The target was an Hpt domain-containing protein from Acetobacteraceae: MSAIDPEIAGQLATDLPRDVFRTIVQTFEVDLARLVSEMIAAVKANDLEEYRRGAHGLAGAAGAIGARDLERAARRAMDPKDQTPPVTMIRDIGSLAQAALTELSALAREG

The starting binder was a nanobody, numbered sequentially along its chain: QVQLQESGGGLVQAGGSLRLSCAASGNASSNDLMGWYRQAPGKEREFVAAITYNGNTFYADSVKGRFTISRDNAKNTVYLQMNSLKPEDTAVYYCASLNTRYWGQGTQVTVSS

A model of the two together, with the target as the first chain:
């Protein structure tokens, strides 16, 4: 249901000082936005290598913060055997990233 | 299952240095958010440092400028370089994979005056 796994978010909030938690969440917020922008640019440039490199980075960032649906989509995008067109994948990734960024922004404000 | 093994602890004089290592095995992922925690006798466990998959680092105020966390993803290993050690740094140090909720067994660091 939530874009950010609440068990992971709750554990991080419990196990980290509040200011460290806030800074980590803000860092991932910036990182996710940047990686999605890079993937969009790669799709527009028809640069499949850069698209898959961006997907690899996005999978890592999403996994670290518990954005599970985004992580799964990114892992599909990095897989050269997946035949989903990049333009279709980036639309799905964009939607999932928007949902994750909204939840991350909320988590950072509550800290 | 992820297994975390700490090493590098020991006895050191105040002002000295130690380097802790945390080797991850099992189903460990290079995208794990890794960290170090410590627990001194009679105190609650406290955060020391964390590092992301792409190398961003975070530190408790008490160790900033003295400790450096790093990672070698090819070896699936995280390091904590501890410089300018003080008796107050004496604790059991735990490695953790924060986003997968696995913890190591801990390694003792003792800083004598």
């Amino acid at each position: 249901m939530s874009a950010i796994d609440p068990e992971i978010a709750g554990q991080l909030a419990t196990d980290l000082p509040r200011d460290v938690f806030r800074t980590i969440v803000q860092t991932f917020e910036v990182d996710l936005a940047r990686l999605v922008s890079e993937m969009i640019a790669a799709v527009k440039a028809n640069d499949l290598e850069e698209y898959r490199r961006g997907a690899h980075g996005l999978a890592g960032a999403a996994g670290a913060i518990g954005a599970r649906d985004l992580e799964r989509a990114a892992r599909r995008a990095m897989d050269p055997k997946d035949q989903t067109p990049p333009v279709t994948m980036i639309r799905d990734i964009g939607s999932l990233a928007q949902a994750a960024l909204t939840e991350l922004s909320a988590l950072a404000r509550e800290g | 299952q992820v297994q975390l093994q700490e090493s590098g602890g020991g006895l050191v004089q105040a002002g000295g240095s130690l380097r802790l290592s945390c080797a991850a095995s099992g189903n460990a992922s290079s995208n794990d958010l890794m960290g170090w925690y410590r627990q001194a006798p009679g105190k609650e466990r406290e955060f020391v440092a964390a590092i992301t998959y792409n190398g961003n680092t975070f530190y408790a105020d008490s160790v900033k400028g003295r400790f450096t966390i790093s990672r070698d993803n090819a070896k699936n290993t995280v390091y904590l370089q501890m410089n300018s050690l003080k008796p107050e740094d004496t604790a059991v140090y735990y490695c953790a994979s924060l986003n997968t909720r696995y913890w190591g067994q801990g390694t003792q660091v003792t800083v004598s005056s």

All structures and effects on binding described here were computed, not measured.

The first mutant, Y53->F + L98->S, gave a large predicted loss against the starting design, which remained the template. Binder Y53 had hydrogen-bonded to target D31 and touched target A61, while binder L98 had rested against target L16. The mutant could not be placed on the target with confidence. Removing either the tyrosine hydroxyl or the nonpolar leucine side chain could have been responsible.

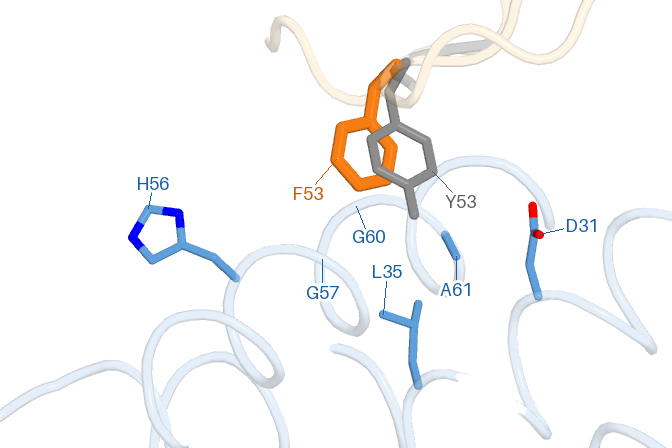
Y53->F near target D31, G60 and A61, with the old side chain in gray, the new one in orange and target residues in blue. Each close-up shows one of several predicted models, with close polar atoms joined by dashes; the text goes by what most predictions agree on, which may be fewer bonds.

For R101->K, in CDR3, the predicted effect was neutral. Lysine kept the contact with target Q11 and formed a salt bridge with target E7, while binder F58 traded target T27 for V20. The added charge pair brought no net benefit, and arginine stayed.

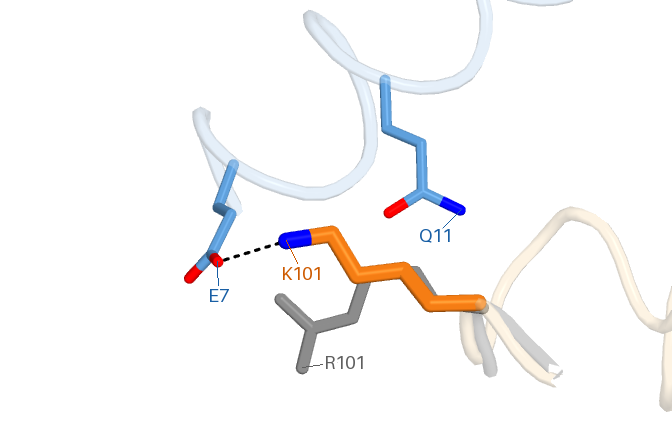
R101->K beside target E7 and Q11.

R101->Q also left predicted binding about the same. Glutamine lay against target Q11 as arginine had, suggesting that this template did not depend on a positive charge there.

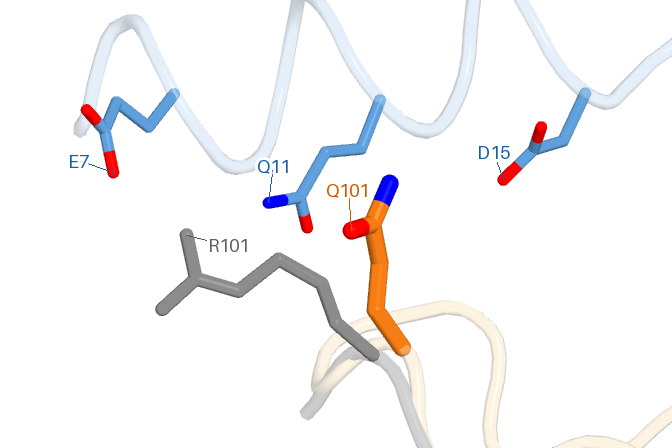
R101->Q with target E7, Q11 and D15.

N99->M, also in CDR3, produced a predicted loss. Asparagine had touched target A64, and methionine extended that reach to target I8, L12 and I65. More nonpolar contact would ordinarily seem helpful, so the contacts did not explain this result.

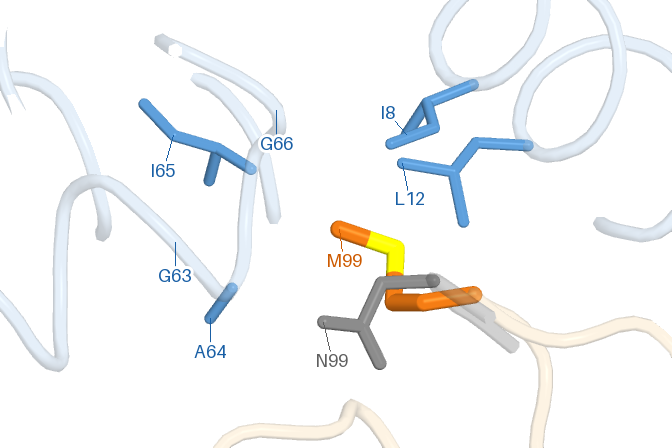
N99->M among target I8, L12, A64 and I65.

The predicted effect of Y53->L + F58->S, both in CDR2, was strongly negative. Leucine touched target G60 but could not replace the hydrogen bond to target D31. The binder's F58 ring had covered T23, I24 and T27 on a target helix, a surface that serine only grazed. Binder Y37 also lost its hold on target D15. New contacts elsewhere, including a hydrogen bond from binder N56 to target D31, apparently fell short of compensating.

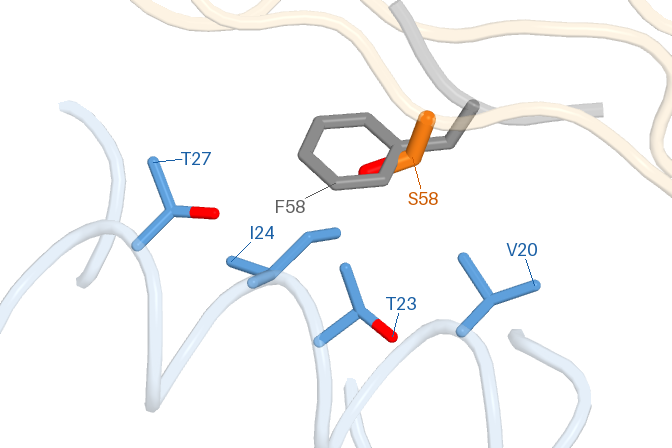
F58->S facing target V20, T23, I24 and T27.

N99->L brought a large predicted loss. Leucine retained target A64 and added target L12, and binder Y53 also reached that alanine. As with methionine, the contacts offered no clear cause, although the two results hinted that position 99 preferred a polar group.

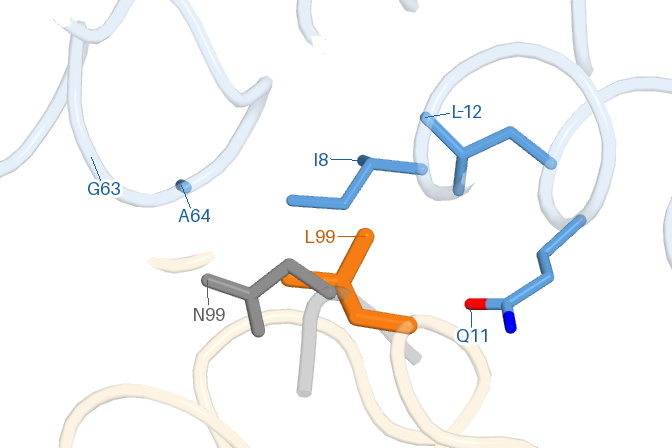
N99->L near target L12, G63 and A64.

With F58->L + R101->Y, the predicted effect was strongly negative. No reliable binding arrangement emerged, so new contacts could not be read. Position 101 had tolerated two substitutions, which cast suspicion on removing the aromatic ring from target T23, I24 and T27, but a bulky tyrosine beside target Q11 may also have contributed.

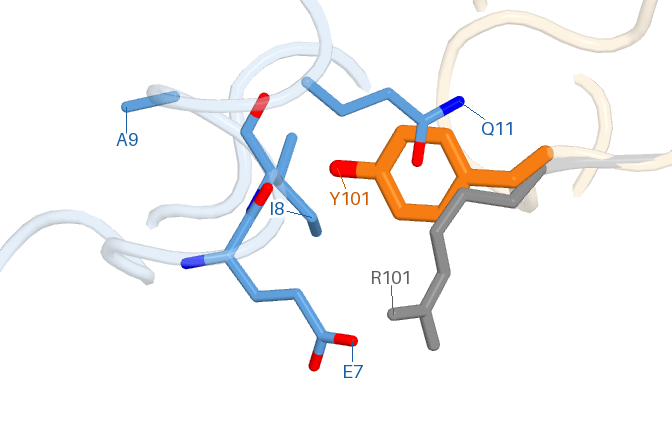
R101->Y, laid onto the template's pose, near target E7, I8 and Q11.

L33->I + L98->D likewise caused a large predicted loss. Binder L33 had only brushed target L12 and A64, while binder L98 had leaned on target L16. The mutant's placement was uncertain. A carboxylate is costly to bury beside leucine, making aspartate the likelier cause, though the two mutations were not separated.

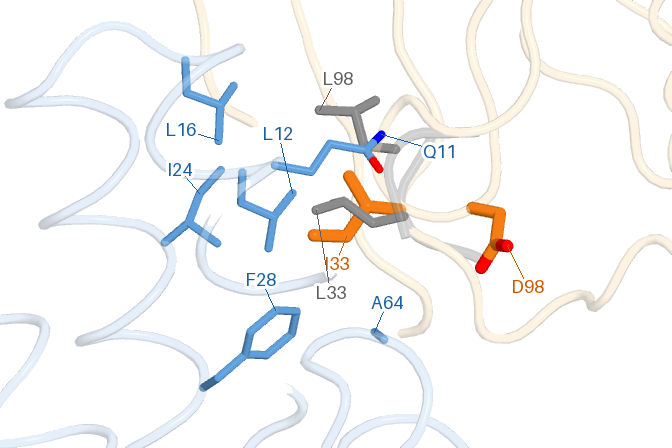
L33->I + L98->D, superimposed on the template's pose, with target L12, L16, I24 and A64.

A28->E + N99->R yielded a predicted gain and became the new template. Where asparagine had touched target A64, arginine lay along target I8 and G63 and hydrogen-bonded to the G63 backbone. Its long stem and polar tip may have suited this site better than a wholly nonpolar side chain. Binder position 28, in CDR1, had no consistent target contact before or after, but a share in the gain could not be excluded.

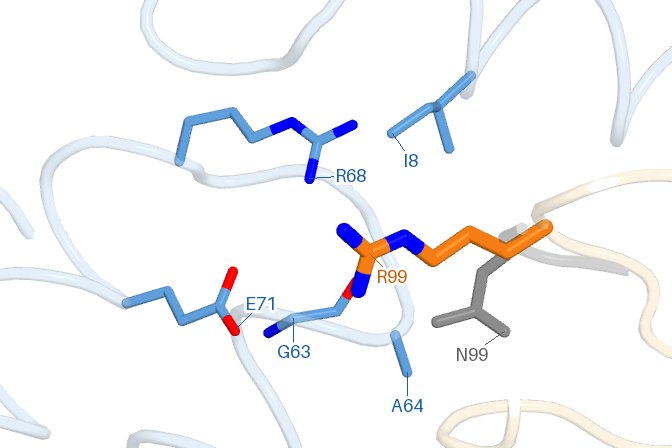
N99->R beside target I8, G63 and A64.

Against this template, N56->Q + F58->Y showed a large predicted loss. Glutamine kept little of asparagine's contact with target T27. Tyrosine hydrogen-bonded to that threonine and covered target V20, T23 and I24, while binder T52 lost contact with target F28. Enlarging two neighboring side chains may have disturbed the fit of CDR2 against the helix, despite the new hydrogen bond.

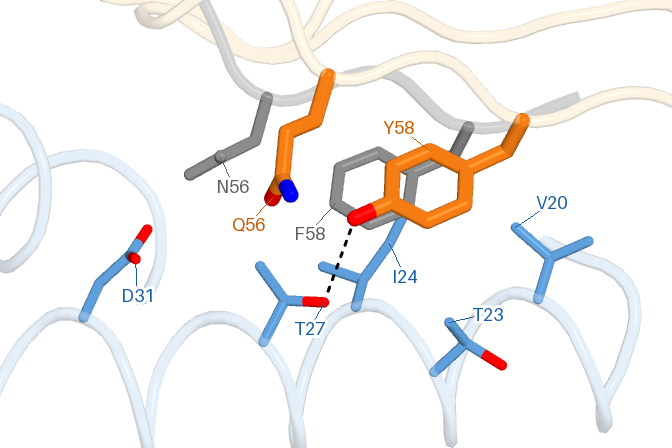
N56->Q + F58->Y along target V20, T23, I24 and T27.

L98->S, this time alone, had a strongly negative predicted effect. In this template, leucine contacted both L12 and L16 of the target. Serine instead hydrogen-bonded to the backbone of target A64, and several other contacts disappeared, including the bond from binder Y37 to the target D15 backbone. This single mutation suggested that the leucine was a hydrophobic anchor that helped seat the surrounding interface.

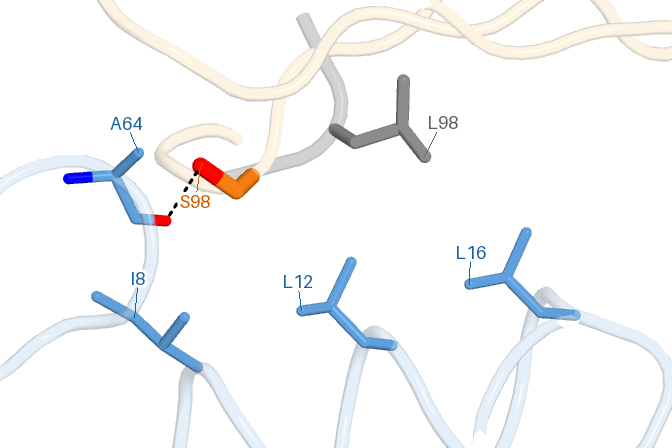
L98->S with target L12, L16 and A64.

N56->H made no appreciable difference to predicted binding. Histidine preserved the contact with target T27 and added a hydrogen bond to target D31, while binder Y53 reached target H56. Such polar contacts may merely repay the cost of displacing water, and the mutation was not retained.

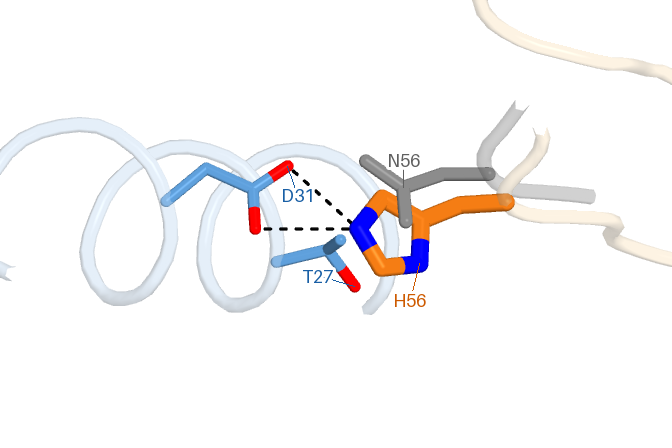
N56->H next to target T27 and D31.

R101->K, repeated on the current template, gave a predicted loss. Here arginine formed a salt bridge with target D15, whereas lysine kept only the contact with target Q11. That bridge had been absent from the starting design, which probably explained why the same mutation had been neutral earlier.

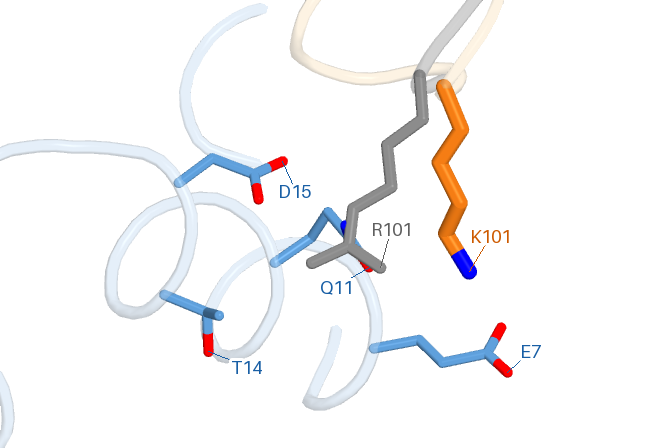
R101->K near target Q11, T14 and D15.

For N54->I + R99->F, the predicted loss was large. Isoleucine touched target D31 without asparagine's hydrogen bond. Phenylalanine spread across target I8, L12, G63, A64 and I65 but gave up the bond to the G63 backbone, and binder L98 slipped off target L16. The result matched the earlier nonpolar substitutions at position 99, although isoleucine's part was unresolved.

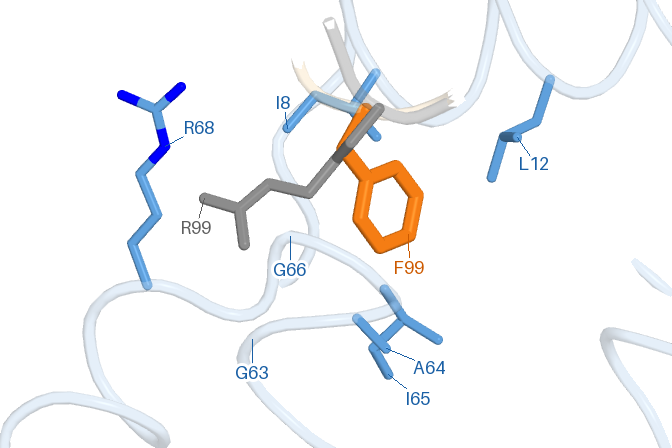
R99->F among target I8, L12, G63, A64 and I65.

The predicted effect of L98->E was negative. The binder adopted a different pose, with glutamate against target D15 and L16 instead of leucine against target L12 and L16. A negative charge was probably a poor match for a nonpolar patch bordered by aspartate.

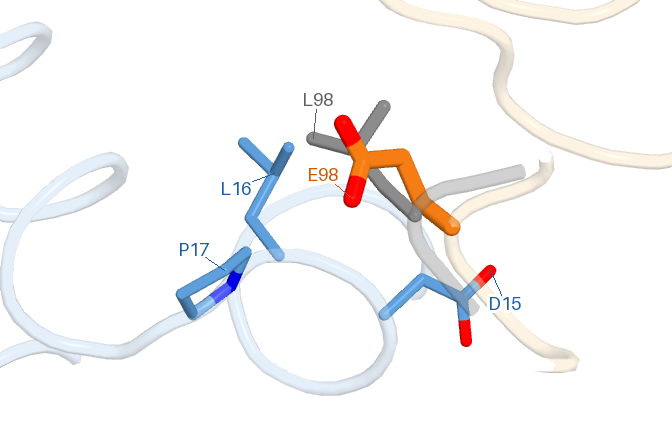
L98->E, with the template laid onto the mutant's pose, near target D15, L16 and P17.

N54->L gave a predicted gain and was carried into the template. Leucine rested against target D31, giving up asparagine's hydrogen bond to it. Elsewhere, binder N31, L33 and R99 gained contacts with target G60, I24 and A64, respectively, while binder D32 and Y53 lost theirs with target A64 and G60. The hydrogen bond was evidently dispensable, and the benefit may have come from a subtle resettling of the loops.

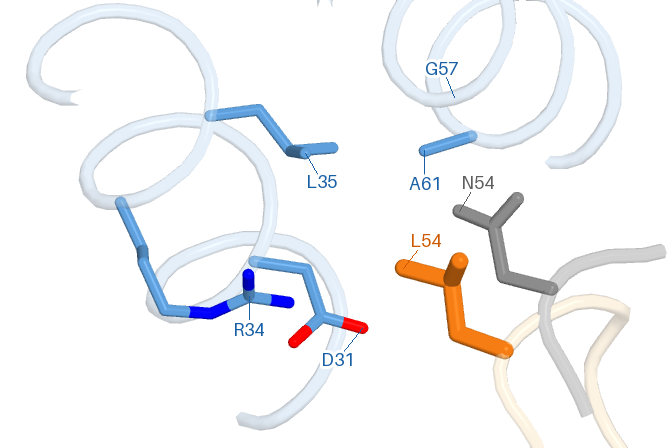
N54->L beside target D31, R34 and L35.

L98->H led to a large predicted loss. Histidine touched target L12 rather than L16. Binder Y37 lost its bond to the target D15 backbone, and binder R99 left target I8 while gaining a salt bridge with target E71. Once again, a more polar residue seemed unable to take over leucine's anchoring role.

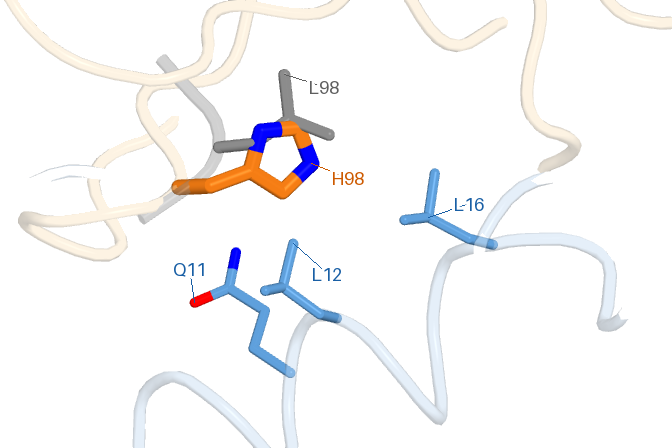
L98->H with target Q11, L12 and L16.

For D32->Y, in CDR1, the predicted effect was positive, and the mutation was kept. Aspartate had only skimmed target A64, whereas tyrosine settled against target F28, G60, A61 and A64. Glycine and alanine leave room on a helix face, and the ring plausibly filled this shallow, nonpolar hollow. Binder N31 lost target G60, but binder S29 gained a contact with target G63 and a hydrogen bond to target R75.

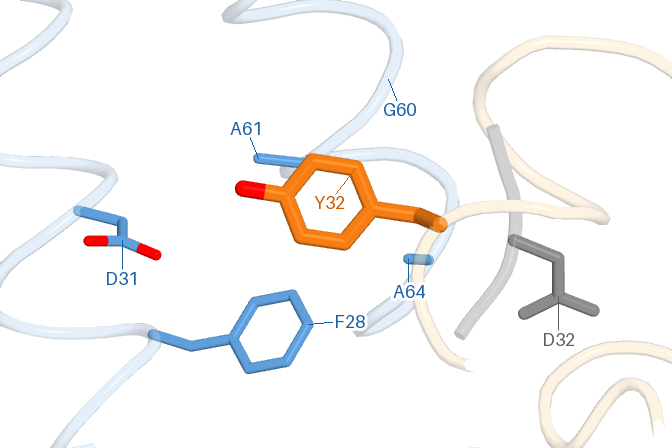
D32->Y among target F28, G60, A61 and A64.

The best design overall carried A28->E + D32->Y + N54->L + N99->R, a large predicted gain over the start with a confidently modelled interface. Its sequence was: QVQLQESGGGLVQAGGSLRLSCAASGNESSNYLMGWYRQAPGKEREFVAAITYLGNTFYADSVKGRFTISRDNAKNTVYLQMNSLKPEDTAVYYCASLRTRYWGQGTQVTVSS

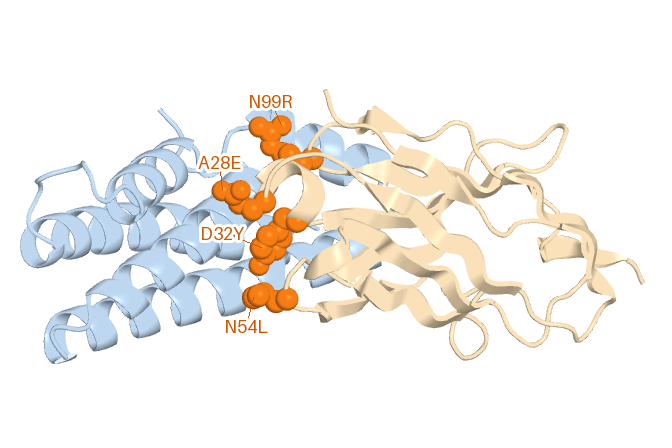
The final complex, with the target in pale blue, the binder in pale orange and side chains that differ from the start as orange spheres.

Taken together, the predictions favored a binder that covered the target's nonpolar helix surfaces and placed polar groups around them. The clearest requirement was leucine at binder position 98, against target L12 and L16, since every mutant with a polar or charged replacement showed a predicted loss. Tyrosine at binder position 32 suited the surface around target F28, G60, A61 and A64, and leucine was preferred to asparagine at binder position 54. Binder F58, over target T23, I24 and T27, appeared worth preserving, as did binder Y53, although both were changed only in double mutants. Framework residues F47 and Y37 of the binder, never mutated, contacted the target's stretch from D15 to V20.

Around these contacts, the predictions favored arginine at binder position 99, bonding to the target G63 backbone, and at position 101 once it paired with target D15. Binder E28 formed a salt bridge with target R75 in the final model, but it arrived together with R99, so their contributions remained inseparable. The changes to avoid were polarity at binder position 98, wholly nonpolar side chains at 99 and, less certainly, any replacement of the phenylalanine at 58. Extra contacts or hydrogen bonds alone did not ensure a predicted gain.